# Antibody variants against a bacterial Ig-like domain-containing protein

The target is a bacterial Ig-like domain-containing protein, possibly a single domain of it: LDKDAHKPTVNKPGSGETNVTGKGTPGDEIIITDGKGKEIGKGTVDSEGNFDVKTDRPLEPNEVITITPQTDGKA

The starting antibody Fv, with each chain numbered sequentially: VH: EVQLVQSGAEVKKPGASVKVSCKASGYNFTDDAMHWVRQAPGQGLEWIGGIDFEINITIYRRKFQGRVTMTADTSTSTVYMELSSLRSEDTAVYYCAREVHHGLLYWGQGTLVTVSS VL: DVQVTQSPSSLSASVGDRVTITCRSSQSLLKSDGINFLSWYLHKPGKAPQLLIYEASNRASGVPDRFSGSGSGTDFTLTISSLQPEDFATYYCMQYYYIPLTFGQGTKVEIK

Backbone model:
Amino acid sequence: LDKDAHKPTVNKPGSGETNVTGKGTPGDEIIITDGKGKEIGKGTVDSEGNFDVKTDRPLEPNEVITITPQTDGKA
Amino acid sequence: EVQLVQSGAEVKKPGASVKVSCKASGYNFTDDAMHWVRQAPGQGLEWIGGIDFEINITIYRRKFQGRVTMTADTSTSTVYMELSSLRSEDTAVYYCAREVHHGLLYWGQGTLVTVSS
Amino acid sequence: DVQVTQSPSSLSASVGDRVTITCRSSQSLLKSDGINFLSWYLHKPGKAPQLLIYEASNRASGVPDRFSGSGSGTDFTLTISSLQPEDFATYYCMQYYYIPLTFGQGTKVEIK
């Protein structure tokens, strides 16, 4: 029973955009790093569990990024 | 037939690294996210992180940040999880699991990693 | 982390019994399109976990119909209508709506 196509919890921005969005633990900090481990974005998950983190630069096509939620806020 | 075949058991000393492989067959490797889950002796299942090939995103649980790296080789349909700075608490069976329909439907056979002095 | 908490932690039952395990999430797992992002797994020592139920109520392919899932939002139930000898295992719920993904602590089902 295939009711839905894959619906990722995290979405990568479209061409020319810088928004990484998704669902996380309310109050968490979301850290985005590039393939070399450099932090390129940081934001907070809102009270509804939504995050919308802008990266410091547009992403290259097919660029792999890493997303790390931080639960305790002590970053 | 969908299969996930993992590399064999490893015995490591504290401070070392381990790299576990998970070779996928029977489907288009990039269609679904791949997750890593572990179970330490006497403990429950613990999600480590995952890689979504469609959107090229890797997500790590914070407790593993800085120690875990998940990569893939699309030419061999193989996903890797490397865990560094190993501690005795990292002793566990490590599983790769393919996400289908918002569930982890296909699982590798598991790889026992033992960290002891 | 969004917590999912199972009850009970363990139970003993006889073959043929109806068994019910609950899972409660600290945040709603119900998406606006009506899908609940909760799954149930069976895990036996020495074997990989097995997906039983996805999206709270959909039985995975090949899973016997004695297994069913129900619930919505924050409260979910796995039911085994007539327990069989092969059903002794530890059962886990997992939420996959929020990162990081989280499992319940497990419910060990022992056959008398």

Nothing here was measured; all structures and effects on binding are a model's predictions.

## The heavy and light loops

Heavy N56 rests on target V64 and pairs backbones with I65, heavy E99 grazes target H6, and light D33 has no steady contact. If the starting design acquires heavy N56->Y/heavy E99->M/light D33->E, which way does binding move?

Probably nowhere; the prediction stays flat. The tyrosine keeps the old contacts and adds a hydrogen bond to target N62. Light E33, however, sits near the like-charged target D2, and some heavy-chain packing is lost, which may cancel any gain. The start remains the running best.

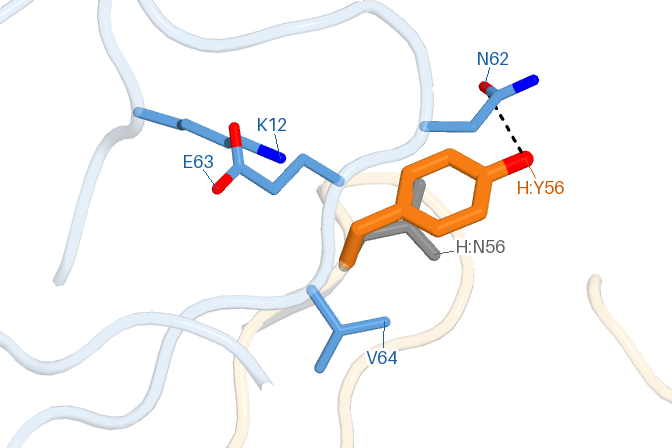
Heavy N56->Y, with the old side chain gray, the new one orange, and target K12, N62, E63 and V64 blue. In every panel, a dashed line is a polar contact in that particular model; a bond that most other predictions lack is treated as absent in the text.

Heavy H102 brushes target A5 and K7, while light I99 nestles against target V10, F51 and P69 and pairs backbones with K23 and T25. Is heavy H102->K/light I99->V likely to strengthen binding?

No, it is predicted to weaken it, and the model finds no reliable docking arrangement. Valine may underfill the hydrophobic patch, though the lysine could share the blame.

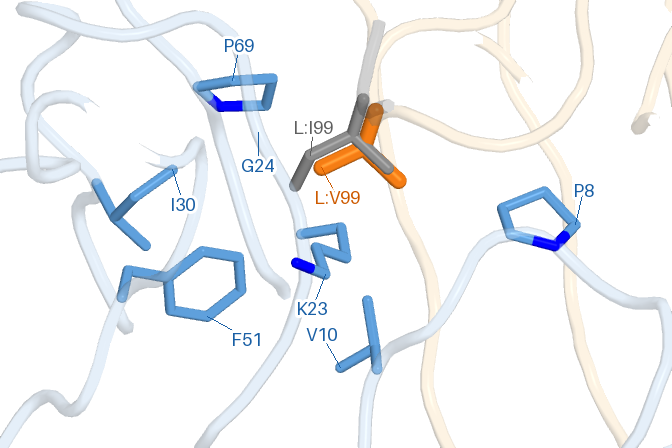
Light I99->V among target V10, K23, F51 and P69.

Heavy E54 skims target H6, light Y54 has no lasting contact, and light E55 lies near the acidic target D4. What does heavy E54->D/light Y54->P/light E55->D do to the bound state?

The modelled bound state is about as stable as before. None of the new residues holds a contact, and relief of charge repulsion may be offset by lost packing on target T66 and D2.

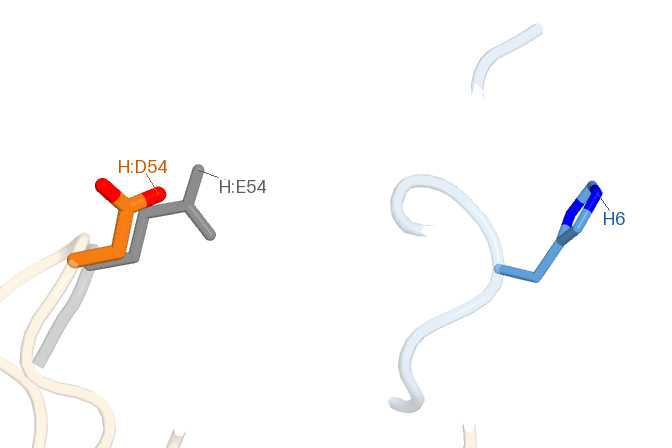
Heavy E54->D beside target H6.

Light K31 just reaches target K7, and light L101 makes no steady contact. Would light K31->D/light L101->F be a stronger or a weaker candidate?

Stronger, by prediction, and it becomes the running best. The phenylalanine lies against target T9, while the aspartate still only grazes K7. Either the added packing or the removal of a positive charge near a lysine could be responsible.

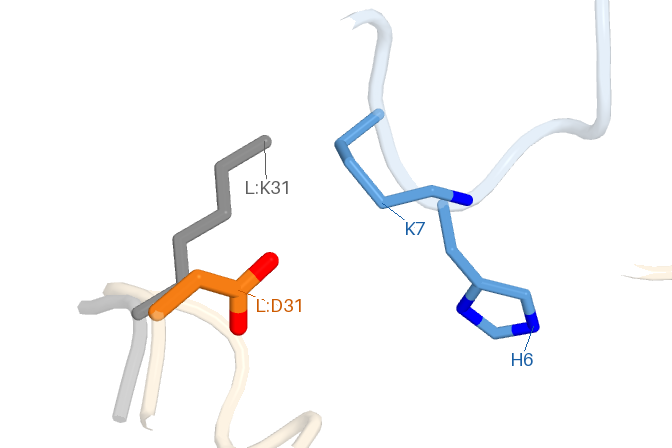
Light K31->D near target H6 and K7.

Heavy I59 now lightly touches target V10, I67 and P69, light E55 grazes target H6, and light Y98 covers target K23, G24 and G49. Where would heavy I59->V/light E55->R/light Y98->W take binding?

Sharply downward, the model predicts, and it cannot place the antibody with confidence. Tryptophan may fit poorly against the glycine-lined surface, but no replacement is isolated here.

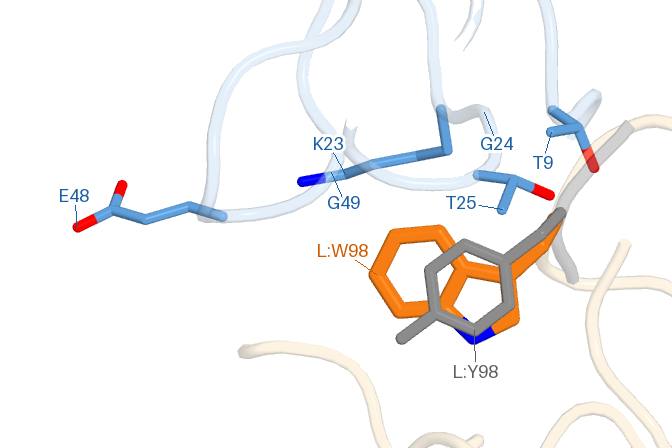
Light Y98->W with target K23, G24 and G49.

## The CDR3 loops and their surroundings

Light P100 leans on target P69. Is light P100->T likely to strengthen binding?

No, it is predicted to be neutral. Threonine keeps that contact, so the proline ring seems dispensable, although the backbone bonds from heavy Y60 to target I67 and from light I99 to target T25 drop out.

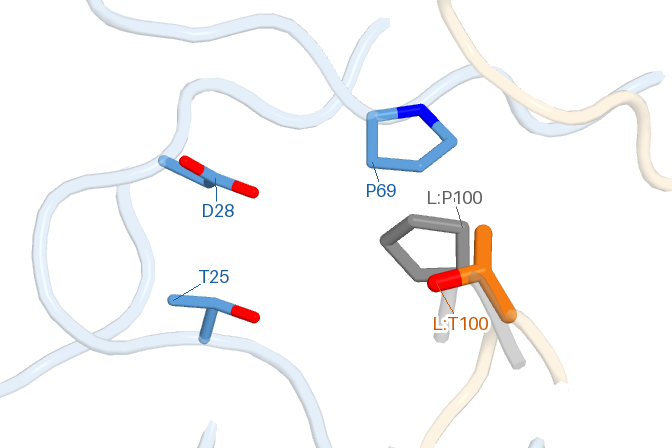
Light P100->T beside target T25, D28 and P69.

Light I99 occupies the patch formed by target V10, F51 and P69, and light F101 rests on target T9. How does light I99->W/light F101->H affect the bound state?

The computed bound state is destabilised. Tryptophan hydrogen-bonds to target T9 and still meets V10, but loses F51, P69 and the backbone pairing with T25. Histidine holds no contact. The indole is probably too bulky for the patch, and losing the phenylalanine may add to the cost.

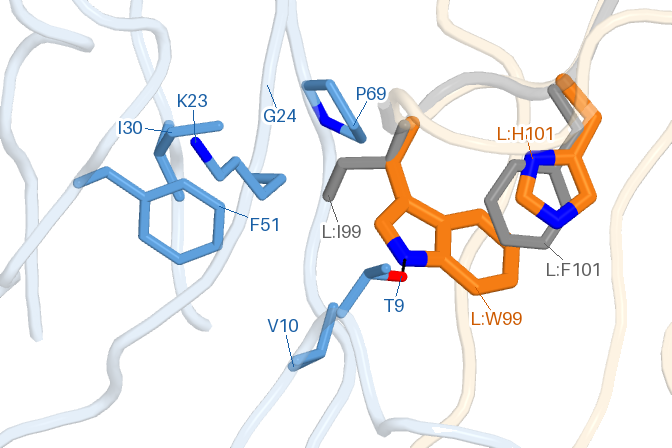
Light I99->W/light F101->H with target T9, V10, F51 and P69.

Heavy H101 scarcely reaches target D4. Would heavy H101->K make a stronger or a weaker candidate?

Neither; it seems equivalent in the model. Despite its complementary charge, the lysine finds no steady partner. Light D31 and D33 form salt bridges with target K7, to no evident benefit.

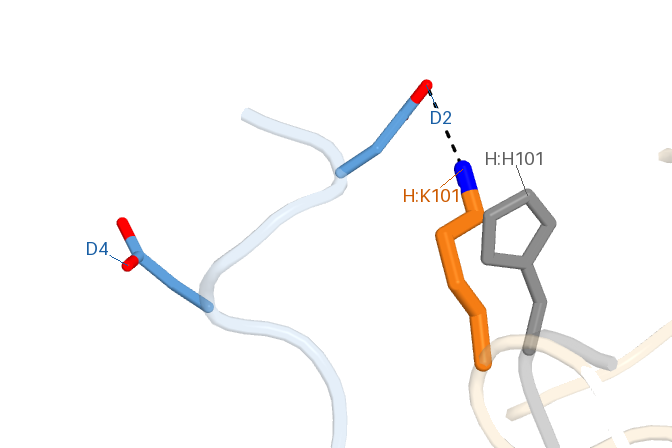
Heavy H101->K near target D2 and D4.

Heavy I59 skims target V10, I67 and P69, and light Y98 lies across target K23, G24 and G49. If the running best acquires heavy I59->W/light Y98->G, which way does binding move?

Downward, by prediction, with no dependable arrangement of the complex. Glycine removes the aromatic packing and may loosen the loop, while tryptophan may crowd its site; either could account for the loss.

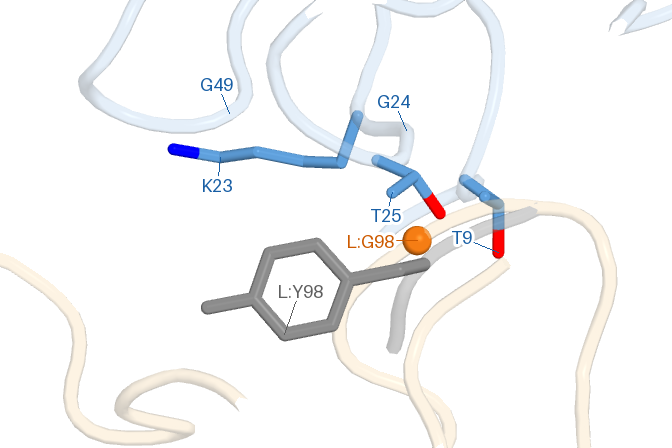
Light Y98->G with target K23, G24 and G49.

Heavy E54 has only a glancing contact with target K3. Is heavy E54->W likely to tighten binding?

No, the expected effect is neutral. Tryptophan settles on target L1, and light D31 and D33 again bridge to target K7, while heavy H102 leaves target H6. Packing at a possibly mobile chain end may be worth little.

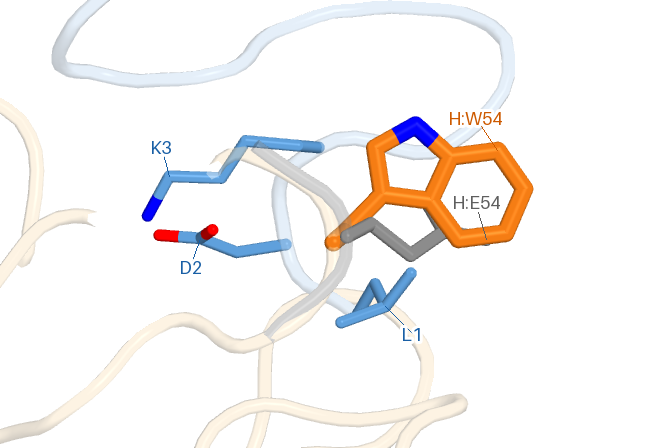
Heavy E54->W beside target L1, D2 and K3.

Given that heavy H101 only brushes target D4, what is the impact of heavy H101->Y on the bound state?

Its predicted stability is essentially unaltered. Tyrosine makes no lasting contact, although light D33 bridges to target K7. With histidine, lysine and tyrosine all faring alike, this position seems to contribute little.

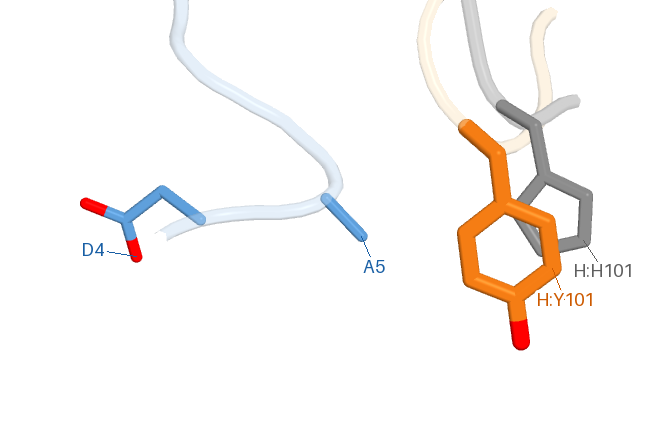
Heavy H101->Y near target D4 and A5.

## The heavy CDR2 strand and the light CDR3 loop

Heavy T58 pairs backbones with target I65 and I67 and touches T66, light D31 grazes target K7, and light Y98 covers target K23, G24 and G49. Would heavy T58->A/light D31->A/light Y98->W be a stronger or a weaker candidate?

Much weaker, the model suggests, and no trustworthy structure emerges. Both variants carrying light Y98->W fall steeply, which casts suspicion on it, but both include other replacements. Alanine also favors a strand less than threonine does.

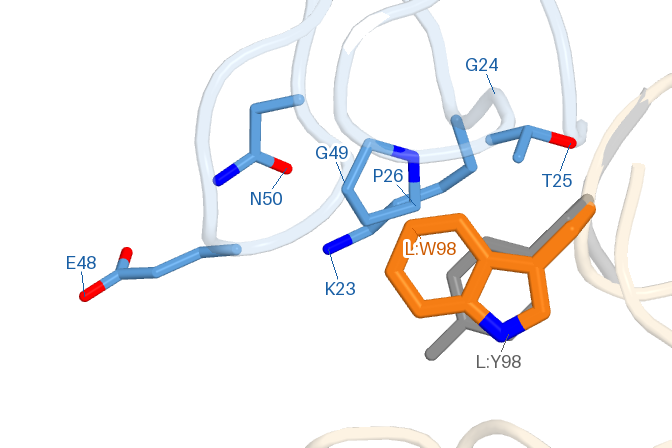
Light Y98->W, with the variant laid onto the earlier design's pose, near target K23, G24 and G49.

Light Y96 hydrogen-bonds through its backbone to target T9. Where would light Y96->V take binding?

Far upward, by prediction, and this variant becomes the running best. Valine itself hardly touches target T9, so its own contacts do not explain the gain. Elsewhere, heavy D52 bonds to target H6, heavy I55 meets target P8 and light D33 bridges to target K7, while heavy H102 leaves target H6. Removing the large ring may let neighboring loops settle better.

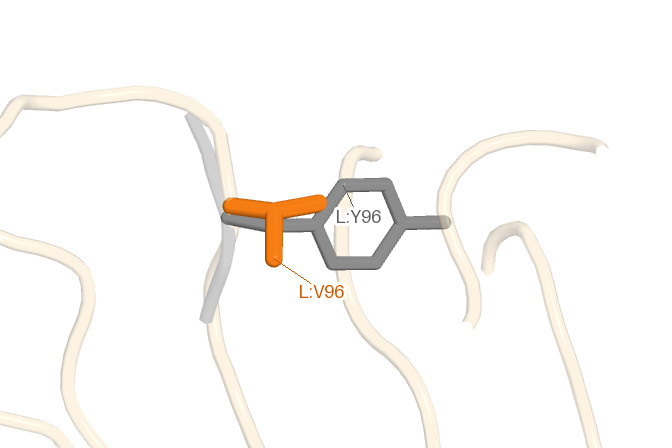
Light Y96->V, with no target residue close enough to be drawn.

Heavy I57 sits among target V10, K12, I65 and I67. Is heavy I57->L likely to strengthen binding?

No, it is expected to weaken it. Leucine keeps the hydrophobic partners but loses target K12, and heavy I55 comes off target P8. The two side chains are the same size, so the position of the branch probably matters.

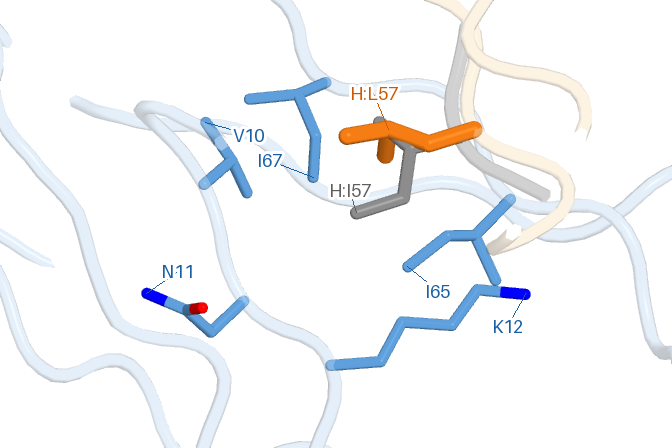
Heavy I57->L among target V10, K12, I65 and I67.

How does heavy I57->M, in that same cluster, affect the bound state?

The modelled bound state is destabilised. Methionine also loses target K12, and a new hydrogen bond from heavy T58 to target T66 does not compensate. The site appears to prefer isoleucine, whose branch next to the backbone suits an extended strand.

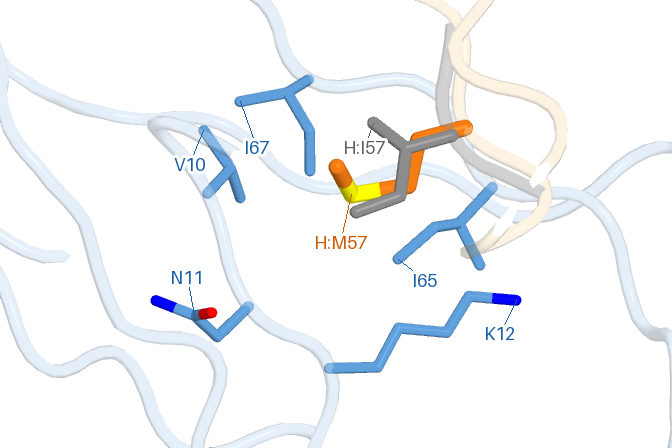
Heavy I57->M among target V10, K12, I65 and I67.

Heavy T58 pairs backbones with target I65 and I67, light F37 rests on target T9, and light V96 just brushes it. Would heavy T58->I/light F37->R/light V96->L be a stronger or a weaker candidate?

Stronger, the model suggests, and it becomes the running best. Isoleucine keeps the pairing and adds packing on target V64 and T66. Leucine restores the backbone bond to target T9, and heavy R62 reaches the backbone of target K74. These gains plausibly outweigh placing the new arginine near the positive target K7, though the credit cannot be divided.

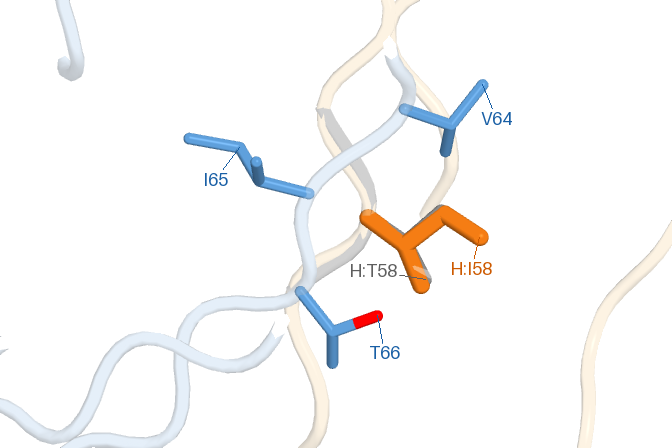
Heavy T58->I against target V64, I65 and T66.

Light L96 bonds through its backbone to target T9, and light I99 fills the patch of target V10, F51 and P69. If the running best acquires light L96->S/light I99->W, which way does binding move?

Steeply downward, by prediction. Tryptophan again trades target F51 and P69 for a hydrogen bond to T9, which serine hardly reaches and light F101 no longer rests on. The repeated pattern suggests that a polar bond cannot replace this hydrophobic fit, though serine may deepen the loss.

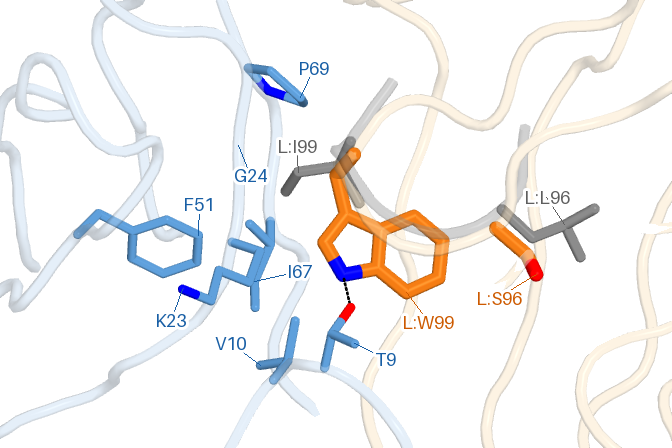
Light L96->S/light I99->W with target T9, V10, F51 and P69.

Heavy D52 hydrogen-bonds to target H6, heavy E54 grazes it, and heavy I58 lies on target V64 and T66. Is heavy D52->R/heavy E54->D/heavy I58->V likely to strengthen binding?

No, it is predicted to weaken it. Arginine gives up target H6 for L1, K3, P8 and the V10 backbone, and the new aspartate meets target K3. Valine keeps only the backbone pairing. Heavy I55 and I57 lose target P8 and V10 respectively, and heavy D32 ends up near the acidic target D2 and D4. Contacts at the edge seem a poor exchange for central packing.

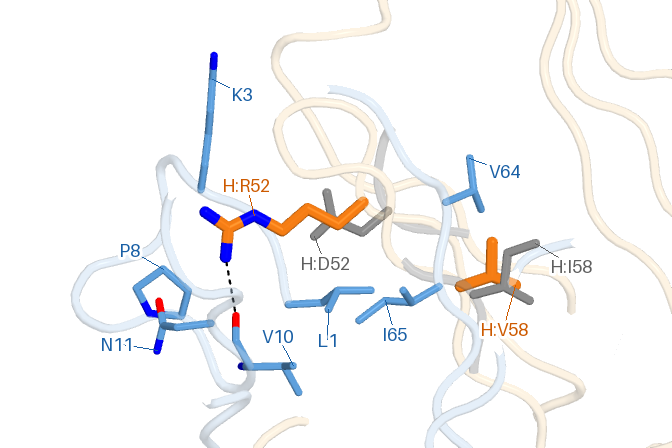
Heavy D52->R/heavy I58->V with target L1, K3, P8, V10, V64 and I65.

## The interface as a whole

The overall best carries heavy T58->I/light K31->D/light F37->R/light Y96->L/light L101->F. Its interface is modelled with confidence, and it is predicted to be a far better binder than the start.

Its sequence: VH: EVQLVQSGAEVKKPGASVKVSCKASGYNFTDDAMHWVRQAPGQGLEWIGGIDFEINIIIYRRKFQGRVTMTADTSTSTVYMELSSLRSEDTAVYYCAREVHHGLLYWGQGTLVTVSS VL: DVQVTQSPSSLSASVGDRVTITCRSSQSLLDSDGINRLSWYLHKPGKAPQLLIYEASNRASGVPDRFSGSGSGTDFTLTISSLQPEDFATYYCMQLYYIPFTFGQGTKVEIK

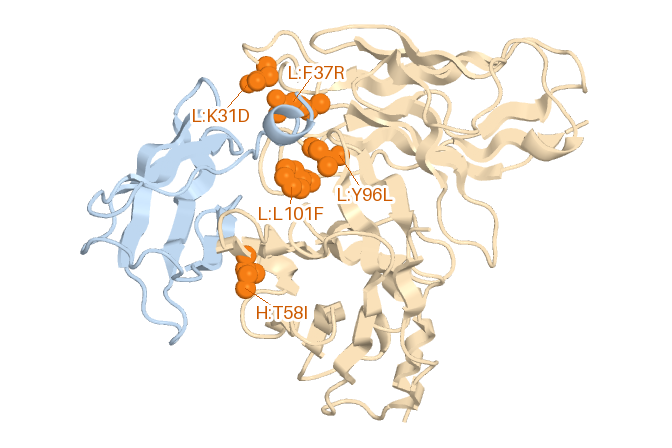
The whole complex, with the target pale blue, the binder pale orange and side chains that differ from the start as orange spheres.

The predictions favor two anchors. One is the stretch from heavy 56 to 60, which pairs backbones with target I65 and I67. It does best with isoleucine at heavy 57 and, less certainly, at heavy 58. The other is light CDR3, where I99 fits target V10, F51 and P69, Y98 covers target K23, G24 and G49, and F101 rests on target T9. At light 96, the clearest single gain comes from valine in place of tyrosine, and leucine also appears in the best design.

The predictions argue against leucine or methionine at heavy 57. On the evidence of combined replacements, they also discourage resizing light I99 or exchanging light Y98 for tryptophan or glycine. Changes at heavy 54 and 101, and salt bridges to target K7, offer little predicted benefit by themselves.